Interviewer: The target is a DUF2199 domain-containing protein from Alphaproteobacteria: MLISPRQCRCCGATFAQLLSLSCDRPDICSEDMEVEDNSAVLATRGDILTDDFCRLGELRFIRAVLAVPLANSRGEEFILGTWASLSRDDFDAYLDLFEMRETEKLGDRPAWLANAIPPDMAVPAGCMLEMRPGGEYPELRVTEQNHPLYPLQKDGAELEELLELLYAYGHDLPSLVYDA

The starting nanobody, numbered sequentially along its chain, is: EVQLVESGGGLVQAGDSLRLSCTASGRNILTFVVAWFRQAPGKEREFVSVIRWFFRRTDYADSVRGRFSISADSAKNTVYLQMNSLKPEDTAVYYCAVPATPYALYRRYPPEYEHWGQGTQVTVSS

A model of the two together, with the target as the first chain:
Amino acid sequence: MLISPRQCRCCGATFAQLLSLSCDRPDICSEDMEVEDNSAVLATRGDILTDDFCRLGELRFIRAVLAVPLANSRGEEFILGTWASLSRDDFDAYLDLFEMRETEKLGDRPAWLANAIPPDMAVPAGCMLEMRPGGEYPELRVTEQNHPLYPLQKDGAELEELLELLYAYGHDLPSLVYDA
Amino acid sequence: EVQLVESGGGLVQAGDSLRLSCTASGRNILTFVVAWFRQAPGKEREFVSVIRWFFRRTDYADSVRGRFSISADSAKNTVYLQMNSLKPEDTAVYYCAVPATPYALYRRYPPEYEHWGQGTQVTVSS
């Protein structure tokens, strides 16, 4: 892009550094739960939160990503690191495939976004979990037509829509960029 | 294009410390995962440590946990590996690596990584 880079007025992070954000846990998880290494998911029978897996009571979650295409770009995406709720059977199958490094074989599954995006949205939100090849995280595609992310994923986010989302996460970037 | 340059290796005595650096040139904005691997003579590359600085998480091989520490300085586009209480079995060429995508699931697995540095030798004498 030929436009001068934007910086957050609050923290100084560049626009390029803010093209992806992540949630470290499903929203329902207590901040008191320690995040453990993925190997602990097999070593623990009860509740567990790891880098990519979570069990909480009967609930099962995996880490996923939610990609929002940027409108009028050359294939640029805004990437959200998110958590997806799965059925127990799909979680167990995913975990088995993860151990074999063959997660793509799960195929697409119904899933639910377990993080409020934008902040204060109701969770869970209905999605399709889409497997990616080559050891990539699975992706969430929001299927609820009334969810704010649905049109953004379908049509791509305009610059102003992306800046509003970043503002909701505390990043105040200017809408206008001037060459120095 | 991403280029990685390791530095900081050398010859030290058992019990000594070293700090390795991995400096990236080119675009850094999409690199979520930087790992260190090592390869001793006649052995396969083995995982040492990984930082997921986008996710603010680190991980270590059991053989180095508690002795090695990985960190990053985003302003310098550099990842560090602080190696304390070095042992002769830590002798190896140390490589830093980044995956093709920021979303690497199999972070301990060398084929996940597309870009590798040329390596820096660490030799620990008894």

Designer: Every structure and binding effect here is inferred by computation rather than observed.

Interviewer: What happens to affinity when I29->T, Y103->M and Y106->F enter the binder?

Designer: Predicted affinity rises sharply, making this the parent. In CDR3, Y103 contacts only target Y137, whereas flexible M103 also reaches F98, T103, G135 and E136. As the binder repositions, F106 trades the tyrosine's contacts, including hydrogen bonds to target T103, for target S39. CDR1 position 29 has no stable contact either way. Methionine's fit may help, but no mutation is isolated.

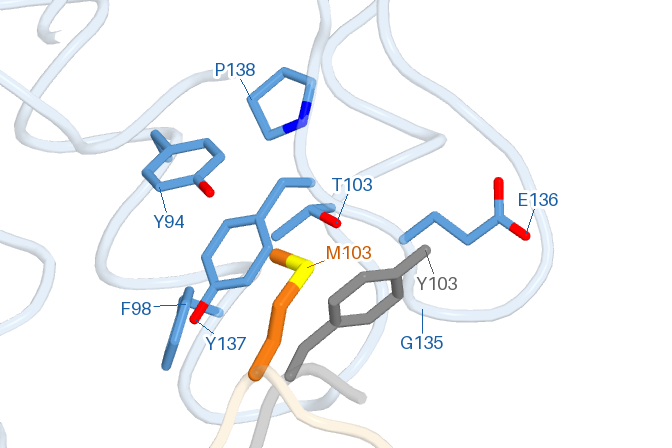
Y103->M near target F98, T103 and Y137, with the old side chain gray, the new orange and target residues blue. Dashes in these pictures mark polar contacts in a single prediction; a bond that most other predictions lack is treated as absent in the text.

Interviewer: Should I prioritize R57->V with M103->W?

Designer: No, predicted binding falls steeply. In CDR2, R57 lies against target V35 and forms a salt bridge with D51; valine merely grazes D51. The binder shifts, and W103 meets target I79 and Y137, giving up methionine's other partners. Lost charge pairing and added bulk could both hurt.

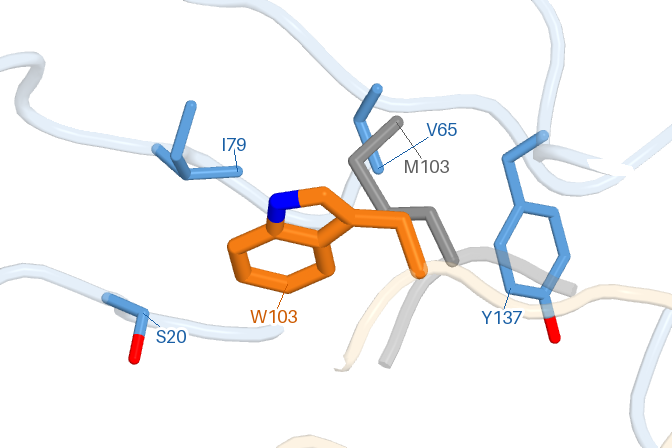
M103->W near target V65, I79 and Y137.

Interviewer: After R57->Y, A100->R and L105->M, does binding go down?

Designer: Yes, far down in the prediction. In CDR3, R100 gains a salt bridge to target E136, while M105 leaves leucine's partners N38, S39 and E99 for the patch around target G135. But Y57 only rests against target D51, and the repositioned binder's R52 loses its bridge to target D52. The new charge pair apparently cannot compensate.

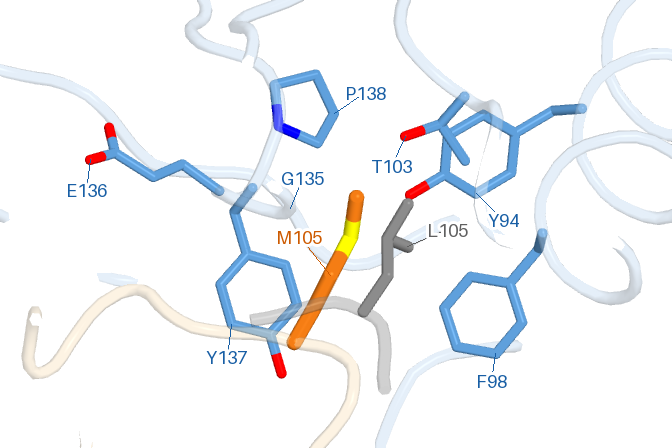
L105->M near target F98, G135 and Y137.

Interviewer: How does affinity respond to R57->L and P102->T?

Designer: It is predicted to fall heavily. Leucine touches target D51 but cannot pair with its charge. In CDR3, P102 sits against target Y137 and hydrogen-bonds to it through the backbone; threonine only brushes Y137 and G135. Losing proline may also loosen the loop.

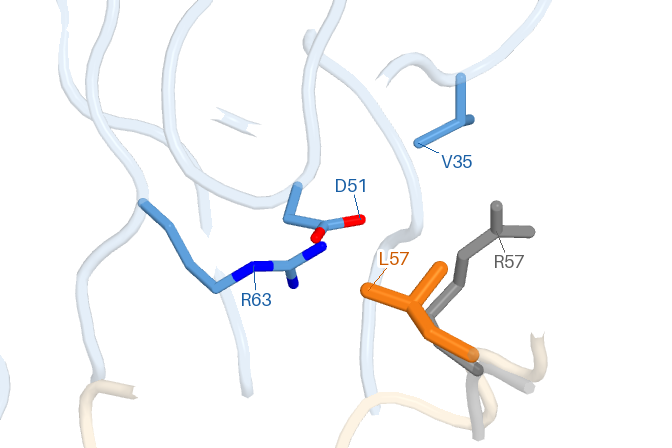
R57->L near target V35, D51 and R63.

Interviewer: Is R56->S with R57->H worth prioritizing?

Designer: No, expected binding is much weaker. In CDR2, serine loses R56's faint contacts with target Q17 and S20. H57 hydrogen-bonds to target D51 in a shifted complex, but histidine is shorter and mostly neutral, probably a poor substitute for a salt bridge.

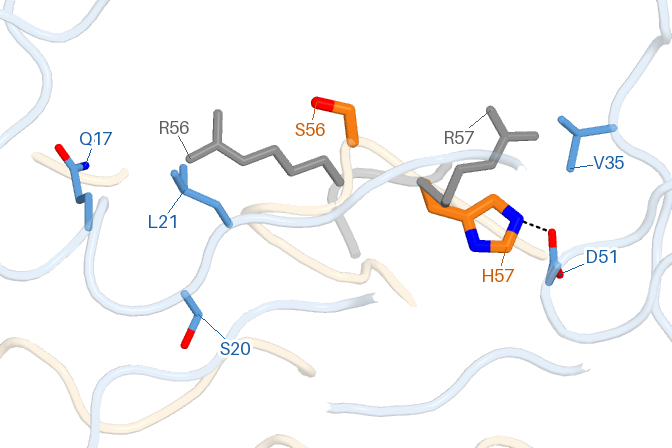
R56->S and R57->H near target Q17, S20, V35 and D51.

Interviewer: Does binding drop after F55->Y and R107->K?

Designer: Yes, greatly, by prediction, and the variant cannot be placed reliably. In the parent, CDR2's F55 nestles against target R63, V65, G81 and Y137, while CDR3's R107 bridges target D51 and D52 and hydrogen-bonds to Y137. An added hydroxyl may fit badly, and lysine offers fewer hydrogen-bonding directions.

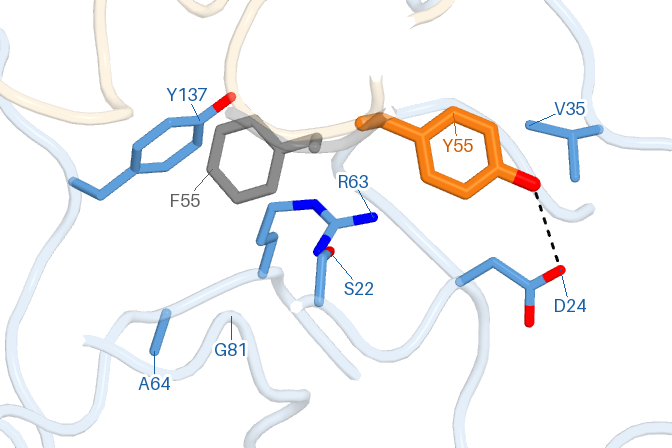
F55->Y near target R63, G81 and Y137.

Interviewer: What do L105->I and R107->K do to affinity?

Designer: Predicted affinity plunges, with no trustworthy placement. The parent's L105 touches target N38, F98 and E99 and shares a backbone hydrogen bond with S39. Isoleucine branches nearer the backbone, which might disturb that fit. R107->K recurs, so positive charge alone may not suffice there, though it is never tested alone.

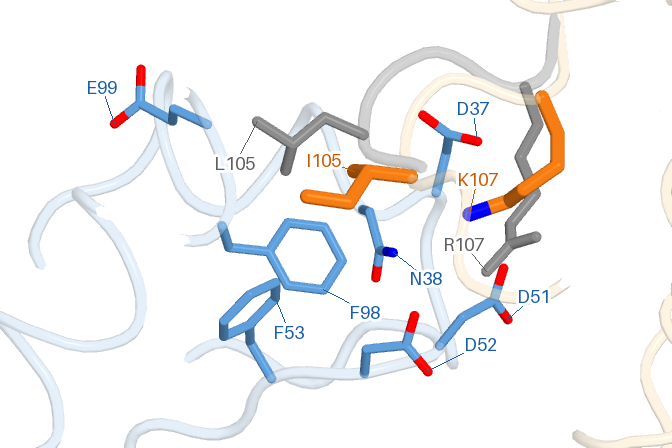
L105->I and R107->K near target D51, D52 and F98, overlaid on the parent's pose.

Interviewer: Should R57->F with L105->R be a priority?

Designer: No, computed binding falls a long way, and the arrangement is uncertain. Phenylalanine cannot form R57's bridge to target D51, and arginine puts a charge where leucine meets target F98's hydrophobic ring. Either could be costly.

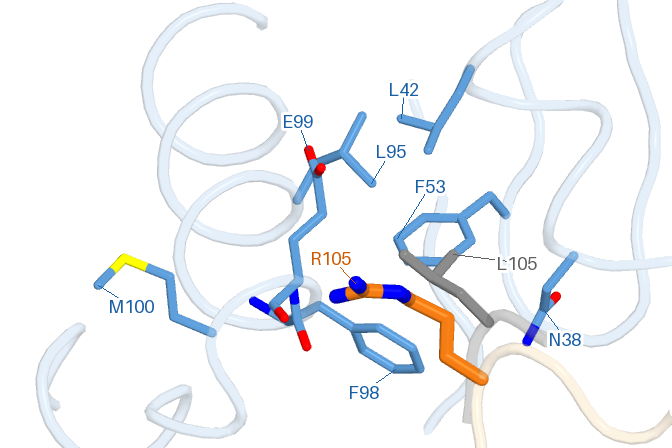
L105->R near target N38, F98 and E99, overlaid on the parent's pose.

Interviewer: With T101->V, A104->M and L105->I in CDR3, does binding decline?

Designer: Yes, the predicted decline is large, without a dependable structure. Valine lacks the hydroxyl with which binder T101 hydrogen-bonds to target G135's backbone. Methionine might crowd the spot where A104's backbone bonds to target N38, and isoleucine again replaces leucine beside target F98.

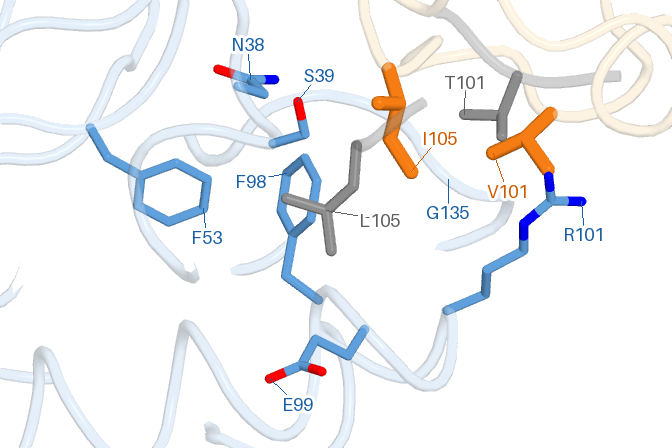
T101->V and L105->I near target N38, F98 and G135, overlaid on the parent's pose.

Interviewer: Where does affinity go with R57->L and F106->W?

Designer: Far lower, in the model. The binder moves, and W106 exchanges target S39 for F98, R101, T103 and G135, hydrogen-bonding to F98's backbone. L57 again lacks the bridge to target D51. Broader contact at one position does not ensure a better interface.

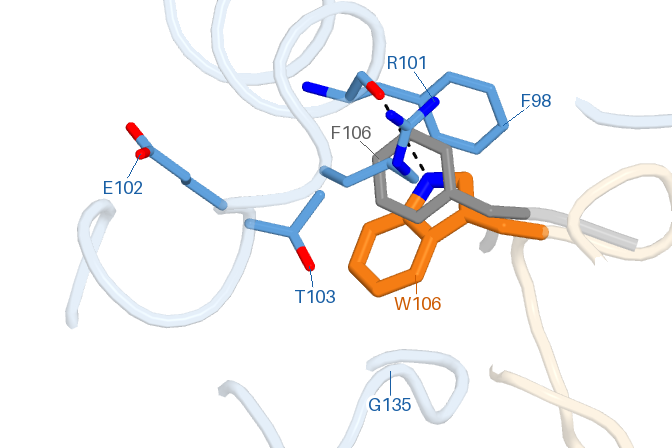
F106->W near target F98, R101, T103 and G135.

Interviewer: Would you prioritize R52->E with E112->D?

Designer: No, predicted binding falls. In CDR2, R52 bridges target D51 and D52 and hydrogen-bonds to Y137; glutamate only skims Y137, probably repelled by the aspartates. The binder shifts and its R57 picks up target D52, perhaps cushioning the loss. CDR3's D112 retains the bridge to target R101, making R52->E the likelier cause.

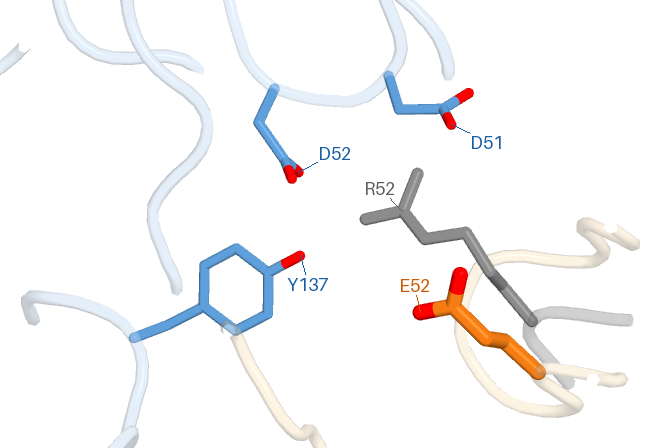
R52->E near target D51, D52 and Y137.

Interviewer: Is binding reduced by A104->S and F106->S?

Designer: Yes, it is predicted to weaken. S104 keeps the backbone bond to target N38. S106 gains a hydrogen bond to target D37 but gives up the ring's contact with S39. A small polar group may not repay the lost surface.

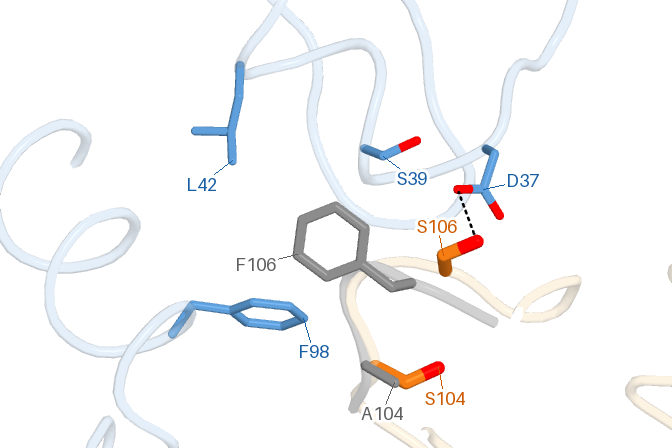
A104->S and F106->S near target D37, S39 and F98.

Interviewer: What happens to affinity with W53->P and R56->K?

Designer: Predicted affinity rises, and this becomes the parent. Local contacts don't explain it: position 53 has no lasting contact either way, and K56 only grazes target S20. Proline may reshape CDR2. Elsewhere, binder L30 gains target I79, T31 gains Y137, and R57 hydrogen-bonds to V35's backbone, although binder T101 and P102 lose hydrogen bonds.

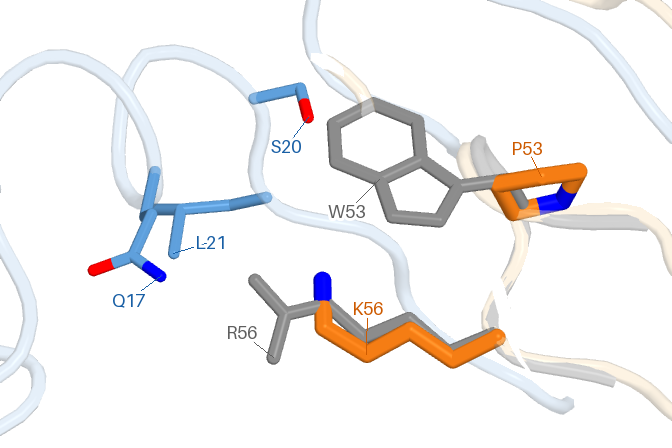
W53->P and R56->K near target Q17, S20 and L21.

Interviewer: Should I favor F55->W, R57->K and T101->D?

Designer: No, expected binding drops severely, and the placement is unreliable. Tryptophan may be too large for F55's spot by target R63, V65 and Y137. Lysine keeps the charge but may not reach both target V35 and D51, while aspartate brings a negative charge beside target G135, close to E136.

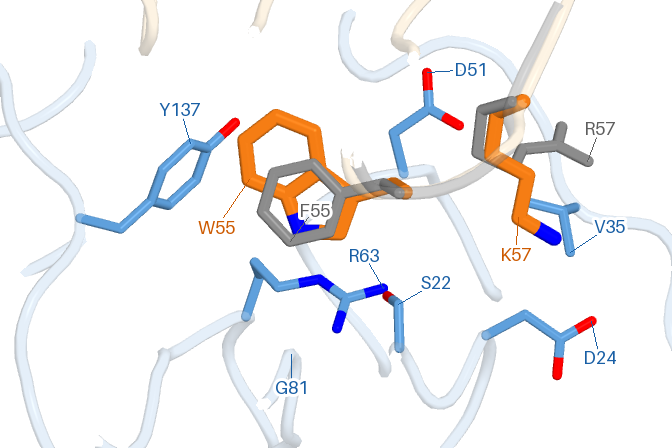
F55->W and R57->K near target V35, D51 and R63, overlaid on the parent's pose.

Interviewer: After R52->G, F55->L and F106->Y, is binding lower?

Designer: Yes, much lower in the prediction. Glycine forfeits R52's bridges to target D51 and D52. L55 moves to target S22 and D24, leaving binder F54 to take over R63 and V65. Y106 still touches target S39, so the CDR2 mutations look more responsible.

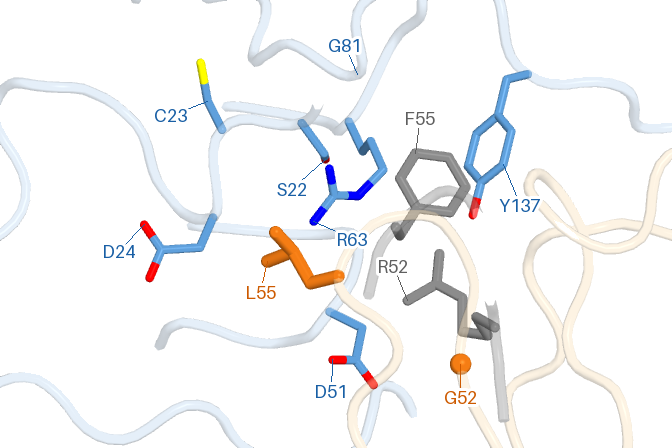
R52->G and F55->L near target S22, D24, D51 and R63.

Interviewer: Which design comes out best overall?

Designer: The one carrying I29->T, W53->P, R56->K, Y103->M and Y106->F. It is predicted to bind far better than the start, with a confidently modelled interface: EVQLVESGGGLVQAGDSLRLSCTASGRNTLTFVVAWFRQAPGKEREFVSVIRPFFKRTDYADSVRGRFSISADSAKNTVYLQMNSLKPEDTAVYYCAVPATPMALFRRYPPEYEHWGQGTQVTVSS

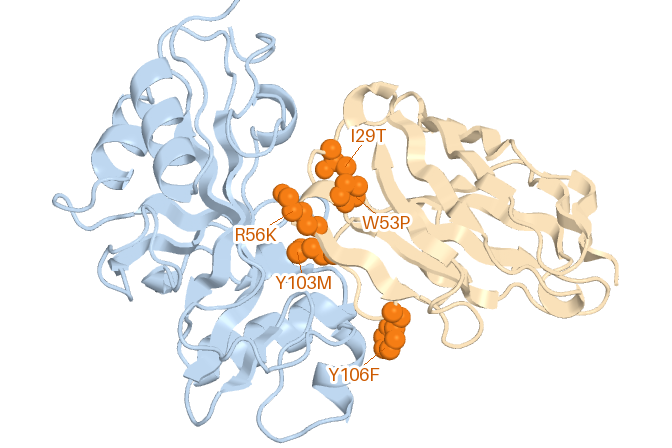
The final complex, with the target pale blue, the binder pale orange and side chains differing from the start as orange spheres.

Interviewer: What does this target want from a binder?

Designer: The predictions favor arginines at binder positions 52, 57 and 107, facing target D51 and D52, and an acidic residue at 112 for target R101. They favor hydrophobic side chains of the right shape: F54 against target I79, F55 against V65 and Y137, M103 between F98 and Y137, L105 beside F98, and F106 against S39.

They disfavor replacing those arginines, even with lysine, enlarging positions 55 or 103, swapping out L105, or shrinking F106 to serine. Because mutations always come in groups, each preference remains an inference.